# Nanobody design review: a barstar domain target

The target is the barstar (barnase inhibitor) domain-containing protein from Bryobacterales bacterium.

Target sequence: MSLSPEQILSRLDDPGTPVVWLDPSLPQELWDELPALAAQLGYHVIDLGRSGPIFDLSSLLQAFGRLLRSSPFFDHSLPSLRDCLLAAEPDTPRGLLILFPEPDPLRQSDEAAFEEFIEVLETVDEIRRREGRPGLKAIVRD

Starting nanobody, numbered sequentially along the chain: QVQLQESGGGLVQAGGSLRLSCAASGSISDISAMGWYRQAPGKQREFVAISLRRFTYYAGSVKGRFTISRDNAKNTVYLQMNSLEPEDTAVYYCNVLIDSKFYWGQGTQVTVSA

The two are predicted to dock like this:
């Protein structure tokens, strides 16, 4: 059963849902438009679908190294990624949104890295919101 | 360079209708998204309606009353506002997303009297 476009908005608006898991059977046209939707809603978009293949911790961190070009001290570790995401000050009113449209190579090849990455995202969102800042959202194809 | 020209705002009684227009001109490539936003006095700007190539999205407060549409030949986006309420009083802004860059209109005032 596919989600409607309005159901995506409802999940993004829910502060209890930092990571939004979307069914892979949703139309590809919807996936293709998510970056533009998120930008229009006021998010700073980090699109992992444009970063090259991600299949282990190293490739995940390299993707963020390319996408976080404004942070010259990123040392390509999960703690450094968390710190960069916590320190980020996008000029967008809704904060950060990470798109992960192709998570299966990472999940299947390095499940521990995938789980640790999700935990980082949840932690960053919680800390940012407790500080009165816009949190972090992620949309992951599940 | 891209310029946006908004029109159609004004004063209307509660229950009435208005139609806003926003025409884009200049060096326009393919428009990936068009949107309407509003800002009431003392409040932050909020989205009203967003039109992507295939899908549209509405704020919950306007769903069913407002309709976004577009004329791609004229690079123009419209907002049909029906059943207007005093809470809809705001400056309405359009924007367009072209090649990952936003272009904003100047805003048009909509005032809904009781």
């Amino acid at each position: 059963m596919s989600l409607s476009p309005e159901q995506i908005l409802s999940r993004l608006d829910d502060p209890g849902t930092p990571v939004v898991w979307l069914d892979p059977s949703l139309p590809q046209e919807l996936w293709d438009e998510l970056p533009a939707l998120a930008a229009q809603l006021g998010y700073h978009v980090i699109d992992l679908g444009r970063s090259g293949p991600i299949f282990d911790l190293s490739s995940l961190l390299q993707a963020f190294g390319r996408l976080l070009r404004s942070s010259p001290f990123f040392d390509h570790s999960l703690p450094s990624l968390r710190d960069c995401l916590l320190a980020a000050e996008p000029d967008t009113p809704r904060g950060l949104l990470i798109l992960f449209p192709e998570p299966d190579p990472l999940r299947q090849s390095d499940e521990a890295a995938f789980e640790e990455f999700i935990e980082v995202l949840e932690t960053v969102d919680e800390i940012r919101r407790r500080e009165g800042r816009p949190g972090l959202k992620a949309i992951v194809r599940d | 360079q891209v310029q946006l020209q908004e029109s159609g705002g004004g004063l209307v009684q509660a229950g009435g209708s208005l139609r806003l227009s926003c025409a884009a001109s200049g060096s326009i490539s393919d428009i990936s998204a068009m949107g309407w936003y509003r800002q009431a006095p003392g409040k932050q700007r909020e989205f009203v309606a967003i039109s992507l190539r295939r899908f549209t999205y509405y704020a919950g407060s306007v769903k069913g009353r407002f309709t976004i549409s577009r004329d791609n030949a004229k690079n123009t986006v419209y907002l049909q506002m029906n059943s207007l309420e005093p809470e809809d009083t705001a400056v309405y802004y359009c924007n367009v997303l072209i090649d990952s860059k936003f272009y904003w209109g100047q805003g048009t005032q909509v005032t809904v009297s009781a």

Structures and outcomes alike are computational: a prediction, not an assay, settles each comparison.

## CDR2 and its neighbouring loops

Round 1 changes the binder's tyrosine 57 to threonine and asparagine 95 to phenylalanine. Tyr57 in CDR2 rests against target Pro5, Leu9 and Leu37, while Asn95 in CDR3 hydrogen-bonds to target Gln40. With this pair, predicted binding gets far worse. No reliable pose emerges, but shrinking a hydrophobic contact and removing a polar partner could both contribute.

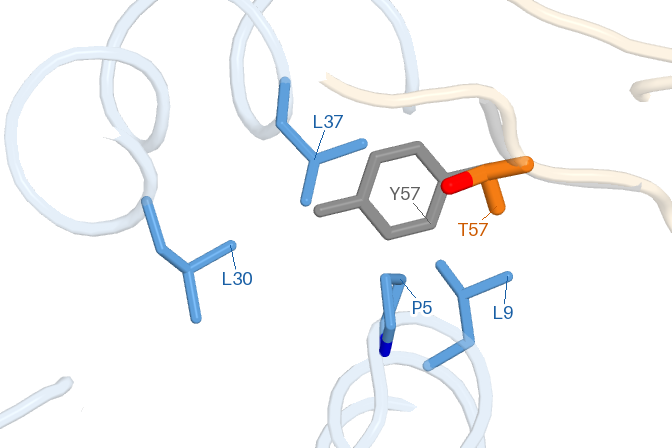
Tyrosine 57 (gray) to threonine (orange), overlaid on the parent pose, with target Pro5, Leu9, Leu30 and Leu37 in blue. In every panel, a dashed line is a polar contact in that particular model; the text goes by what most predictions agree on, which may be fewer bonds.

Round 2 changes phenylalanine 55 to leucine and tyrosine 58 to tryptophan in CDR2. Phe55 lies against target Glu29 and Leu30, and Tyr58 grazes target Leu9. Modelled affinity turns out far lower. The binder cannot be placed with confidence, so contacts cannot identify the cause.

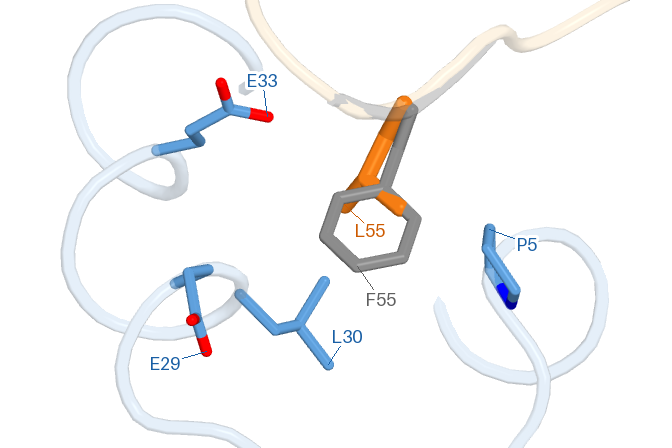
Phenylalanine 55 to leucine, overlaid on the parent pose, with target Glu29 and Leu30.

Round 3 changes alanine 33 to glycine in CDR1 and arginine 53 to lysine in CDR2. Ala33 touches target Gln40, and the Arg53 backbone hydrogen-bonds to target Glu33. The prediction suggests better binding, and this variant becomes the parent sequence. Lys53 keeps the backbone bond, Gly33 only brushes target Gln40, and framework Tyr37 now packs against that glutamine. The glutamine may settle differently, though neither substitution can be credited alone.

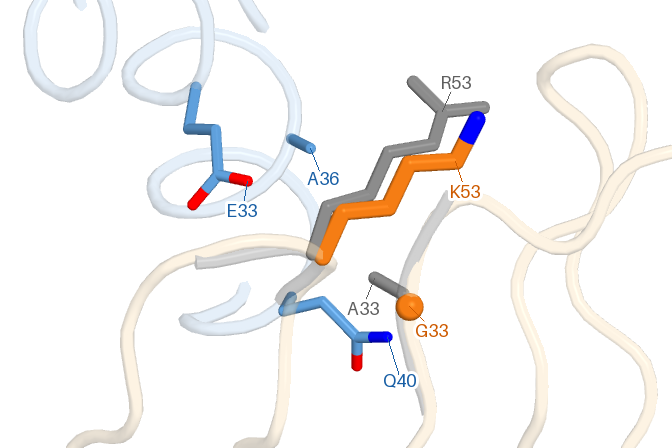
Alanine 33 to glycine and arginine 53 to lysine, with target Glu33, Ala36 and Gln40.

Round 4 changes isoleucine 50 to serine and phenylalanine 55 to isoleucine. Ile50 in CDR2 contacts target Gln40 and Leu41. Phe55 meets target Glu29 and Leu30 and makes a backbone hydrogen bond to target Glu33. Here, computed binding gets much worse. There is no dependable pose, plausibly because both substitutions remove hydrophobic surface.

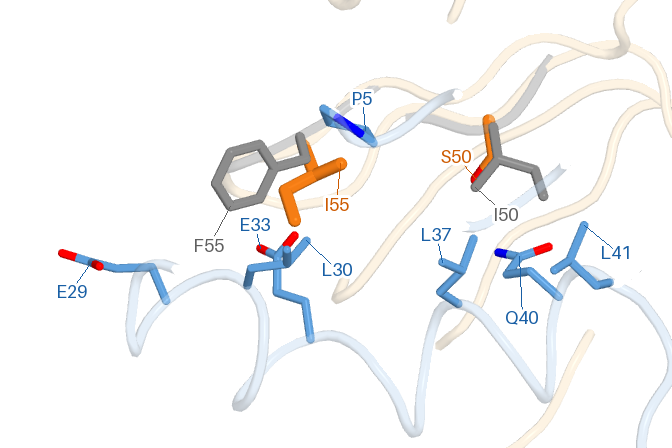
Isoleucine 50 to serine and phenylalanine 55 to isoleucine, overlaid on the parent pose, with target Glu29, Leu30, Gln40 and Leu41.

## CDR3 and the interface margins

Round 5 changes threonine 56 to isoleucine in CDR2 and phenylalanine 102 to serine in CDR3. Thr56 has no lasting contact, whereas Phe102 covers target Ala39 and Gln40. Predicted affinity turns out lower. Ile56 skims target Pro5 and Ser102 makes no stable contact, although binder Leu97 reaches target Gln40. Losing the ring's cover is the likelier cause.

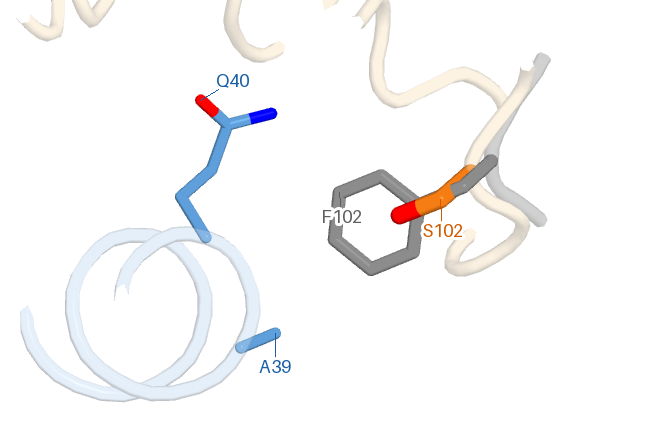
Phenylalanine 102 to serine, with target Ala39 and Gln40.

Round 6 changes serine 100 to aspartate, at a CDR3 position with no persistent target contact. Modelling suggests essentially unchanged binding. Asp100 also stays clear of the target, which probably explains why its charge matters little. The parent sequence keeps serine.

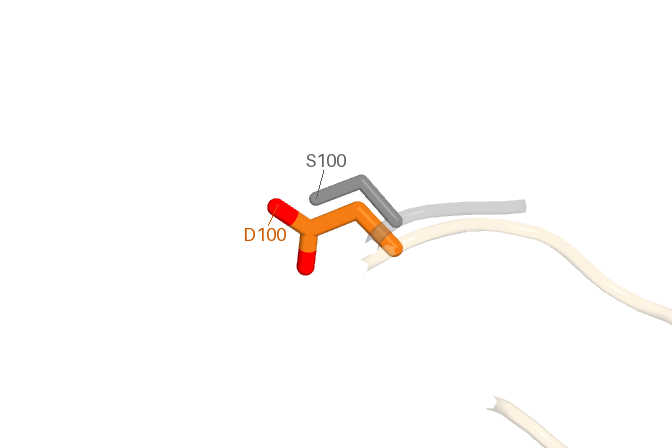
Serine 100 to aspartate, with no target residue close enough to draw.

## CDR2 against the target's N-terminal helix

Round 7 changes phenylalanine 55 to tryptophan and threonine 56 to valine. Phe55 engages target Glu29, Leu30 and, through its backbone, Glu33, while Thr56 has no regular partner. For this pair, expected binding gets far worse. No trustworthy pose results. The larger ring may not fit, but its effect is not isolated.

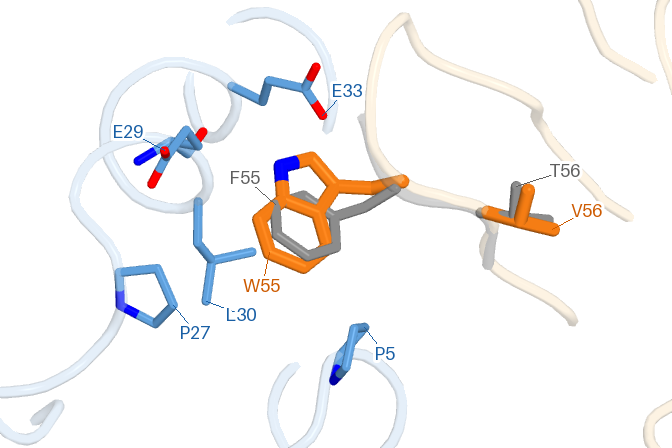
Phenylalanine 55 to tryptophan and threonine 56 to valine, overlaid on the parent pose, with target Pro5, Glu29 and Leu30.

Round 8 changes tyrosine 57 to leucine, replacing the ring that meets target Pro5, Leu9 and Leu37. Computed affinity turns out about the same, and tyrosine stays. Leu57 contacts target Glu6 instead. The binder loses its Arg54 salt bridge to target Glu29, its Phe55 backbone bond to target Glu33 and its Lys63 contact with target Glu6. The contacts do not explain why these losses are tolerated.

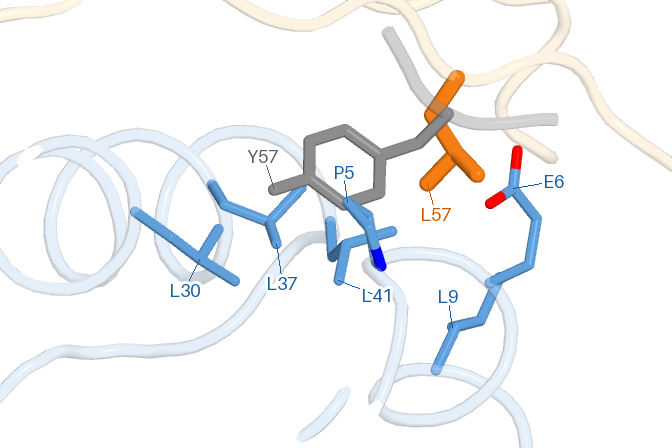
Tyrosine 57 to leucine, with target Pro5, Glu6, Leu9 and Leu37.

Round 9 changes isoleucine 50 to leucine and tyrosine 57 to tryptophan. Ile50 touches target Gln40 and Leu41, and Tyr57 touches target Pro5, Leu9 and Leu37. The prediction suggests much poorer binding. Trp57 adds target Ile8 and Leu30, but Leu50 loses target Leu41. Binder Tyr37 gives up a hydrogen bond and packing with target Gln40, and binder Leu97 leaves target Ala36. Extra contact at one end seemingly cannot offset disruption around the glutamine.

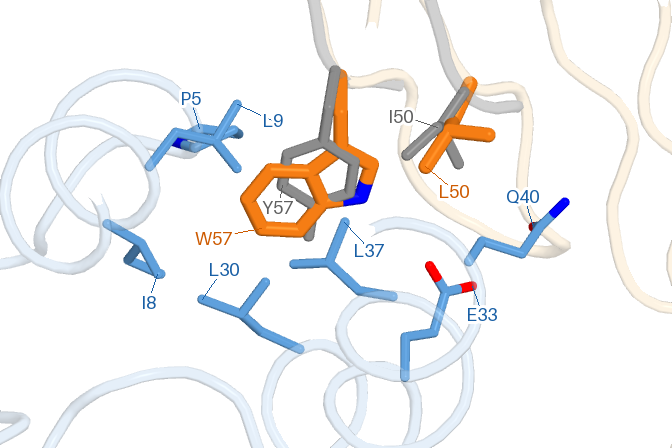
Isoleucine 50 to leucine and tyrosine 57 to tryptophan, with target Pro5, Ile8, Leu9, Leu37 and Gln40.

Round 10 changes tyrosine 57 to threonine alone, beside target Pro5, Leu9 and Leu37. This time, predicted binding gets worse. Thr57 only grazes those residues and target Glu6, and the binder's Arg54 salt bridge and Phe55 backbone bond disappear. Leucine loses both bonds without penalty, so threonine's smaller, more polar surface is the likelier problem. The steeper fall in round 1 suggests that replacing Asn95 also hurts, though the parent sequences differ.

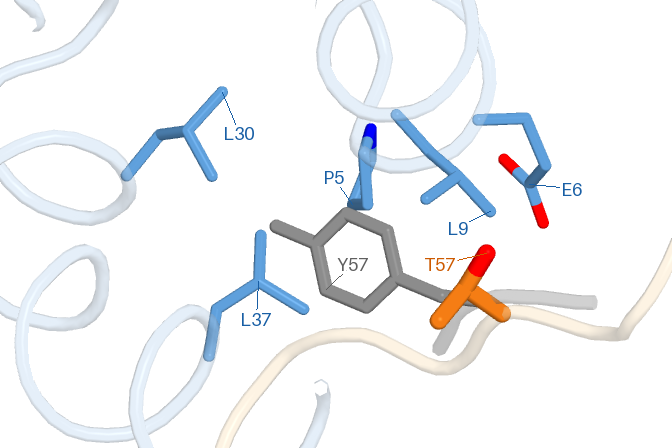
Tyrosine 57 to threonine, with target Pro5, Glu6, Leu9 and Leu37.

Round 11 changes tyrosine 57 to valine and phenylalanine 102 to leucine. The first ring contacts target Pro5, Leu9 and Leu37, the second target Ala39 and Gln40. Modelled affinity turns out higher, and both substitutions enter the parent sequence. Val57 sits against target Pro5, Glu6 and Leu9, while Leu102 retains target Gln40. Binder Tyr58 gains a backbone hydrogen bond to target Glu6, and binder Leu97 reaches target Ala39. Binder Phe55 trades its bond to target Glu33 for packing, and binder Tyr37 loses a hydrogen bond and packing with target Gln40. Compact hydrophobic side chains may seat the loops better, but their separate contributions are unknown.

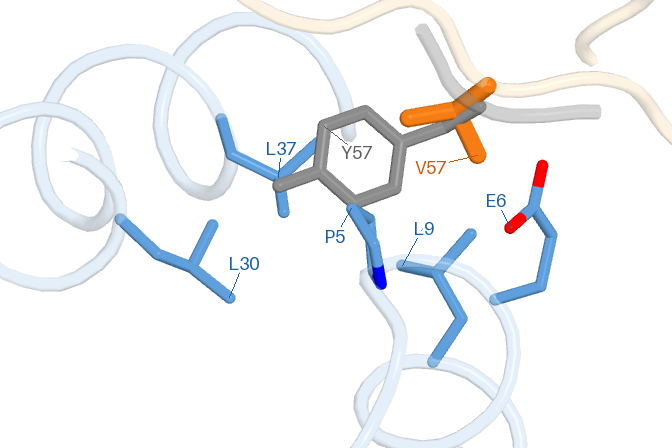
Tyrosine 57 to valine, with target Pro5, Glu6, Leu9 and Leu37.

## CDR1 and the surroundings of target Gln40

Round 12 changes glycine 33 to lysine and leucine 97 to arginine. Gly33 scarcely reaches target Gln40, while Leu97 in CDR3 lies across target Ala36, Ala39 and Gln40. Modelling suggests far poorer binding. The pose is uncertain; two long, charged side chains probably suit this close, uncharged patch badly.

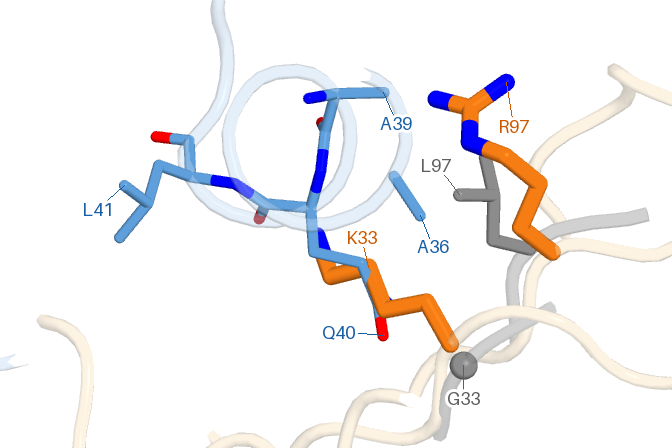
Glycine 33 to lysine and leucine 97 to arginine, overlaid on the parent pose, with target Ala36, Ala39 and Gln40.

Round 13 changes glycine 33 to serine, again at the glancing contact with target Gln40. With this substitution, predicted binding gets better, and serine joins the parent sequence. Ser33 packs against the glutamine and hydrogen-bonds to it, and binder Tyr37 regains its lost hydrogen bond there. Binder Ile50 loses target Leu41, and binder Phe55 loses target Glu33. A small hydroxyl seems to complete a polar network around the amide, outweighing those losses.

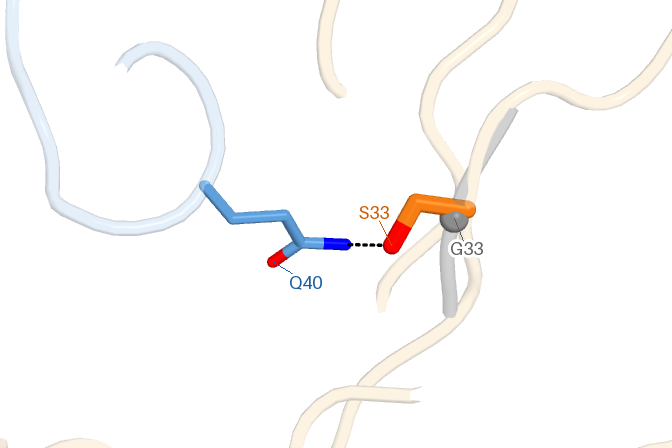
Glycine 33 to serine, with target Gln40.

Round 14 changes methionine 34 to tyrosine, at a CDR1 position that just brushes target Gln40. Expected affinity turns out about unchanged, so methionine stays. Tyr34 makes equally little contact, suggesting that this side chain contributes little to the interface.

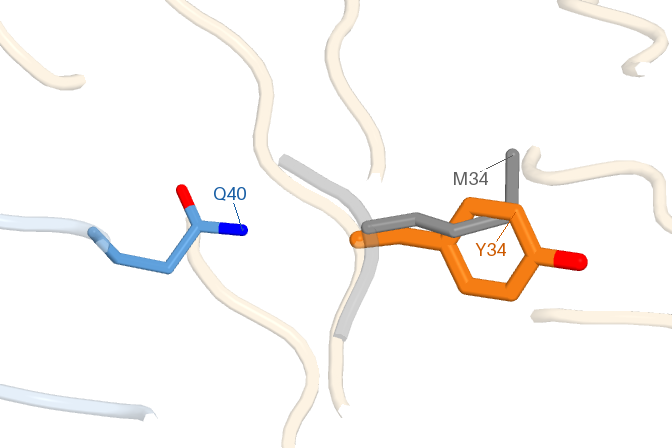
Methionine 34 to tyrosine, with target Gln40.

Round 15 changes serine 33 to leucine and lysine 53 to asparagine. Ser33 hydrogen-bonds to target Gln40, and the Lys53 backbone to target Glu33. The prediction suggests much poorer binding, with no reliable placement. Leucine adds bulk and lacks the hydroxyl, a plausible cause, although Asn53 may also disturb CDR2.

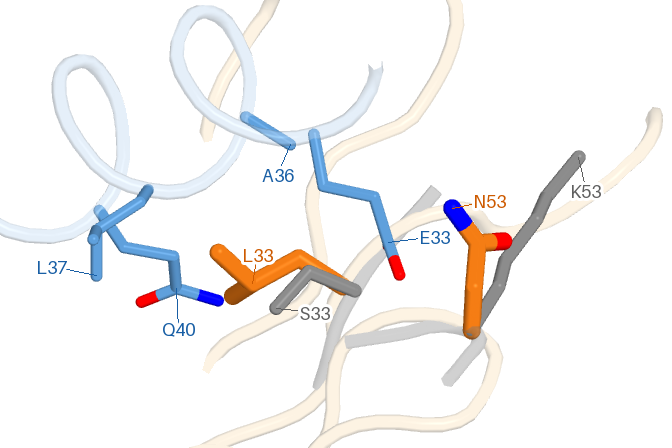
Serine 33 to leucine and lysine 53 to asparagine, overlaid on the parent pose, with target Glu33 and Gln40.

## Hydrophobic contacts across the helices

Round 16 changes valine 57 to serine and leucine 102 to isoleucine. Val57 contacts target Pro5, Glu6 and Leu9, and Leu102 contacts target Gln40. Here, computed binding gets far worse. Ser57 keeps only target Pro5, Ile102 merely skims target Ala39 and Gln40, and framework Phe47 loses target Leu9. Thinner packing at both ends is the likely reason.

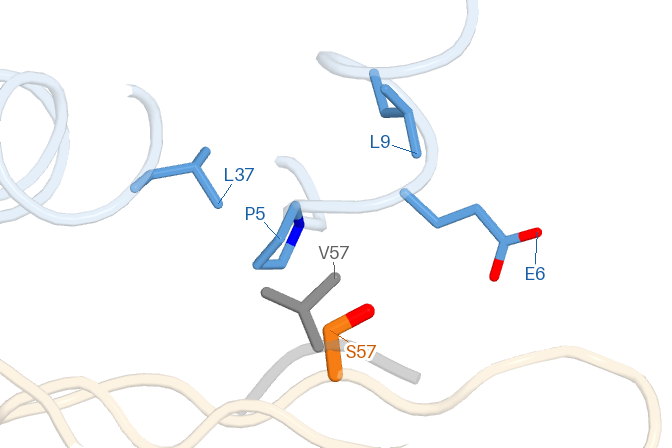
Valine 57 to serine, with target Pro5, Glu6, Leu9 and Leu37.

Round 17 changes isoleucine 50 to threonine and leucine 52 to threonine in CDR2. Ile50 touches target Gln40, and Leu52 spans target Glu33, Ala36 and Leu37. Predicted affinity turns out far lower. Thr50 keeps its contact, while Thr52 hydrogen-bonds to target Glu33 and retains target Leu37 but not Ala36. Binder Tyr37 loses a hydrogen bond to target Gln40, and binder Phe47 and Val57 both leave target Leu9. The new polar bond apparently cannot replace hydrophobic bulk.

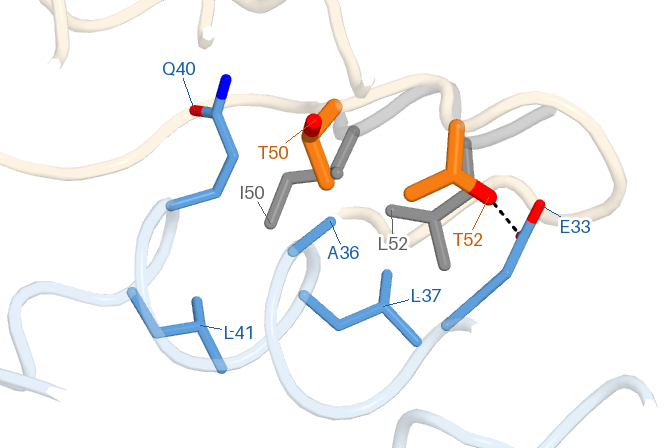
Isoleucine 50 to threonine and leucine 52 to threonine, with target Glu33, Ala36, Leu37 and Gln40.

## The whole interface

The best design comes from round 13 and is predicted to bind far better than the start, with a confidently modelled interface. It carries alanine 33 to serine, arginine 53 to lysine, tyrosine 57 to valine and phenylalanine 102 to leucine.

Final sequence: QVQLQESGGGLVQAGGSLRLSCAASGSISDISSMGWYRQAPGKQREFVAISLKRFTVYAGSVKGRFTISRDNAKNTVYLQMNSLEPEDTAVYYCNVLIDSKLYWGQGTQVTVSA

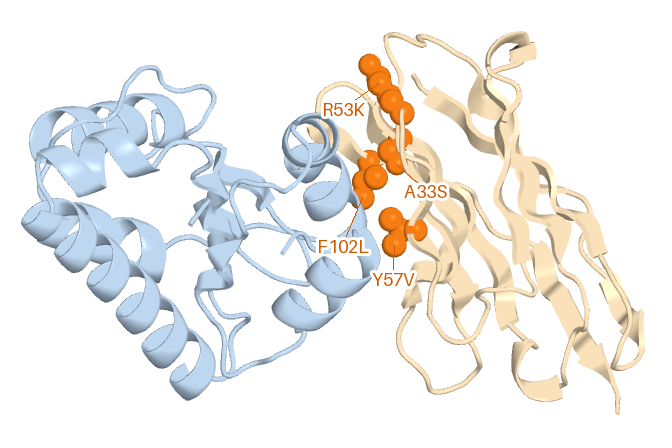
The final complex, with the target pale blue, the binder pale orange and side chains that differ from the start as orange spheres.

The predictions favor a binder that surrounds target Gln40 with hydrogen-bonding partners: Ser33, Tyr37 and Asn95. Serine in place of glycine is the only gain isolated by a single substitution. Around this polar centre they favor hydrophobic side chains, with binder Phe47, Ile50, Leu52, Phe55, Leu97 and Leu102 covering the target's helices. Binder position 57 accepts tyrosine, leucine or, alongside Leu102, valine. In the final model, the backbones of binder Lys53 and Arg54 hold target Glu33, and framework Lys63 forms a salt bridge with target Glu6.

The predictions disfavor small polar residues at binder positions 50, 52, 57 and 102, bulky residues at 33, charge at 97, and replacing Phe55 or Asn95. Apart from threonine at 57, these warnings all rest on paired substitutions. The changes tried at binder positions 34 and 100 offer no predicted gain.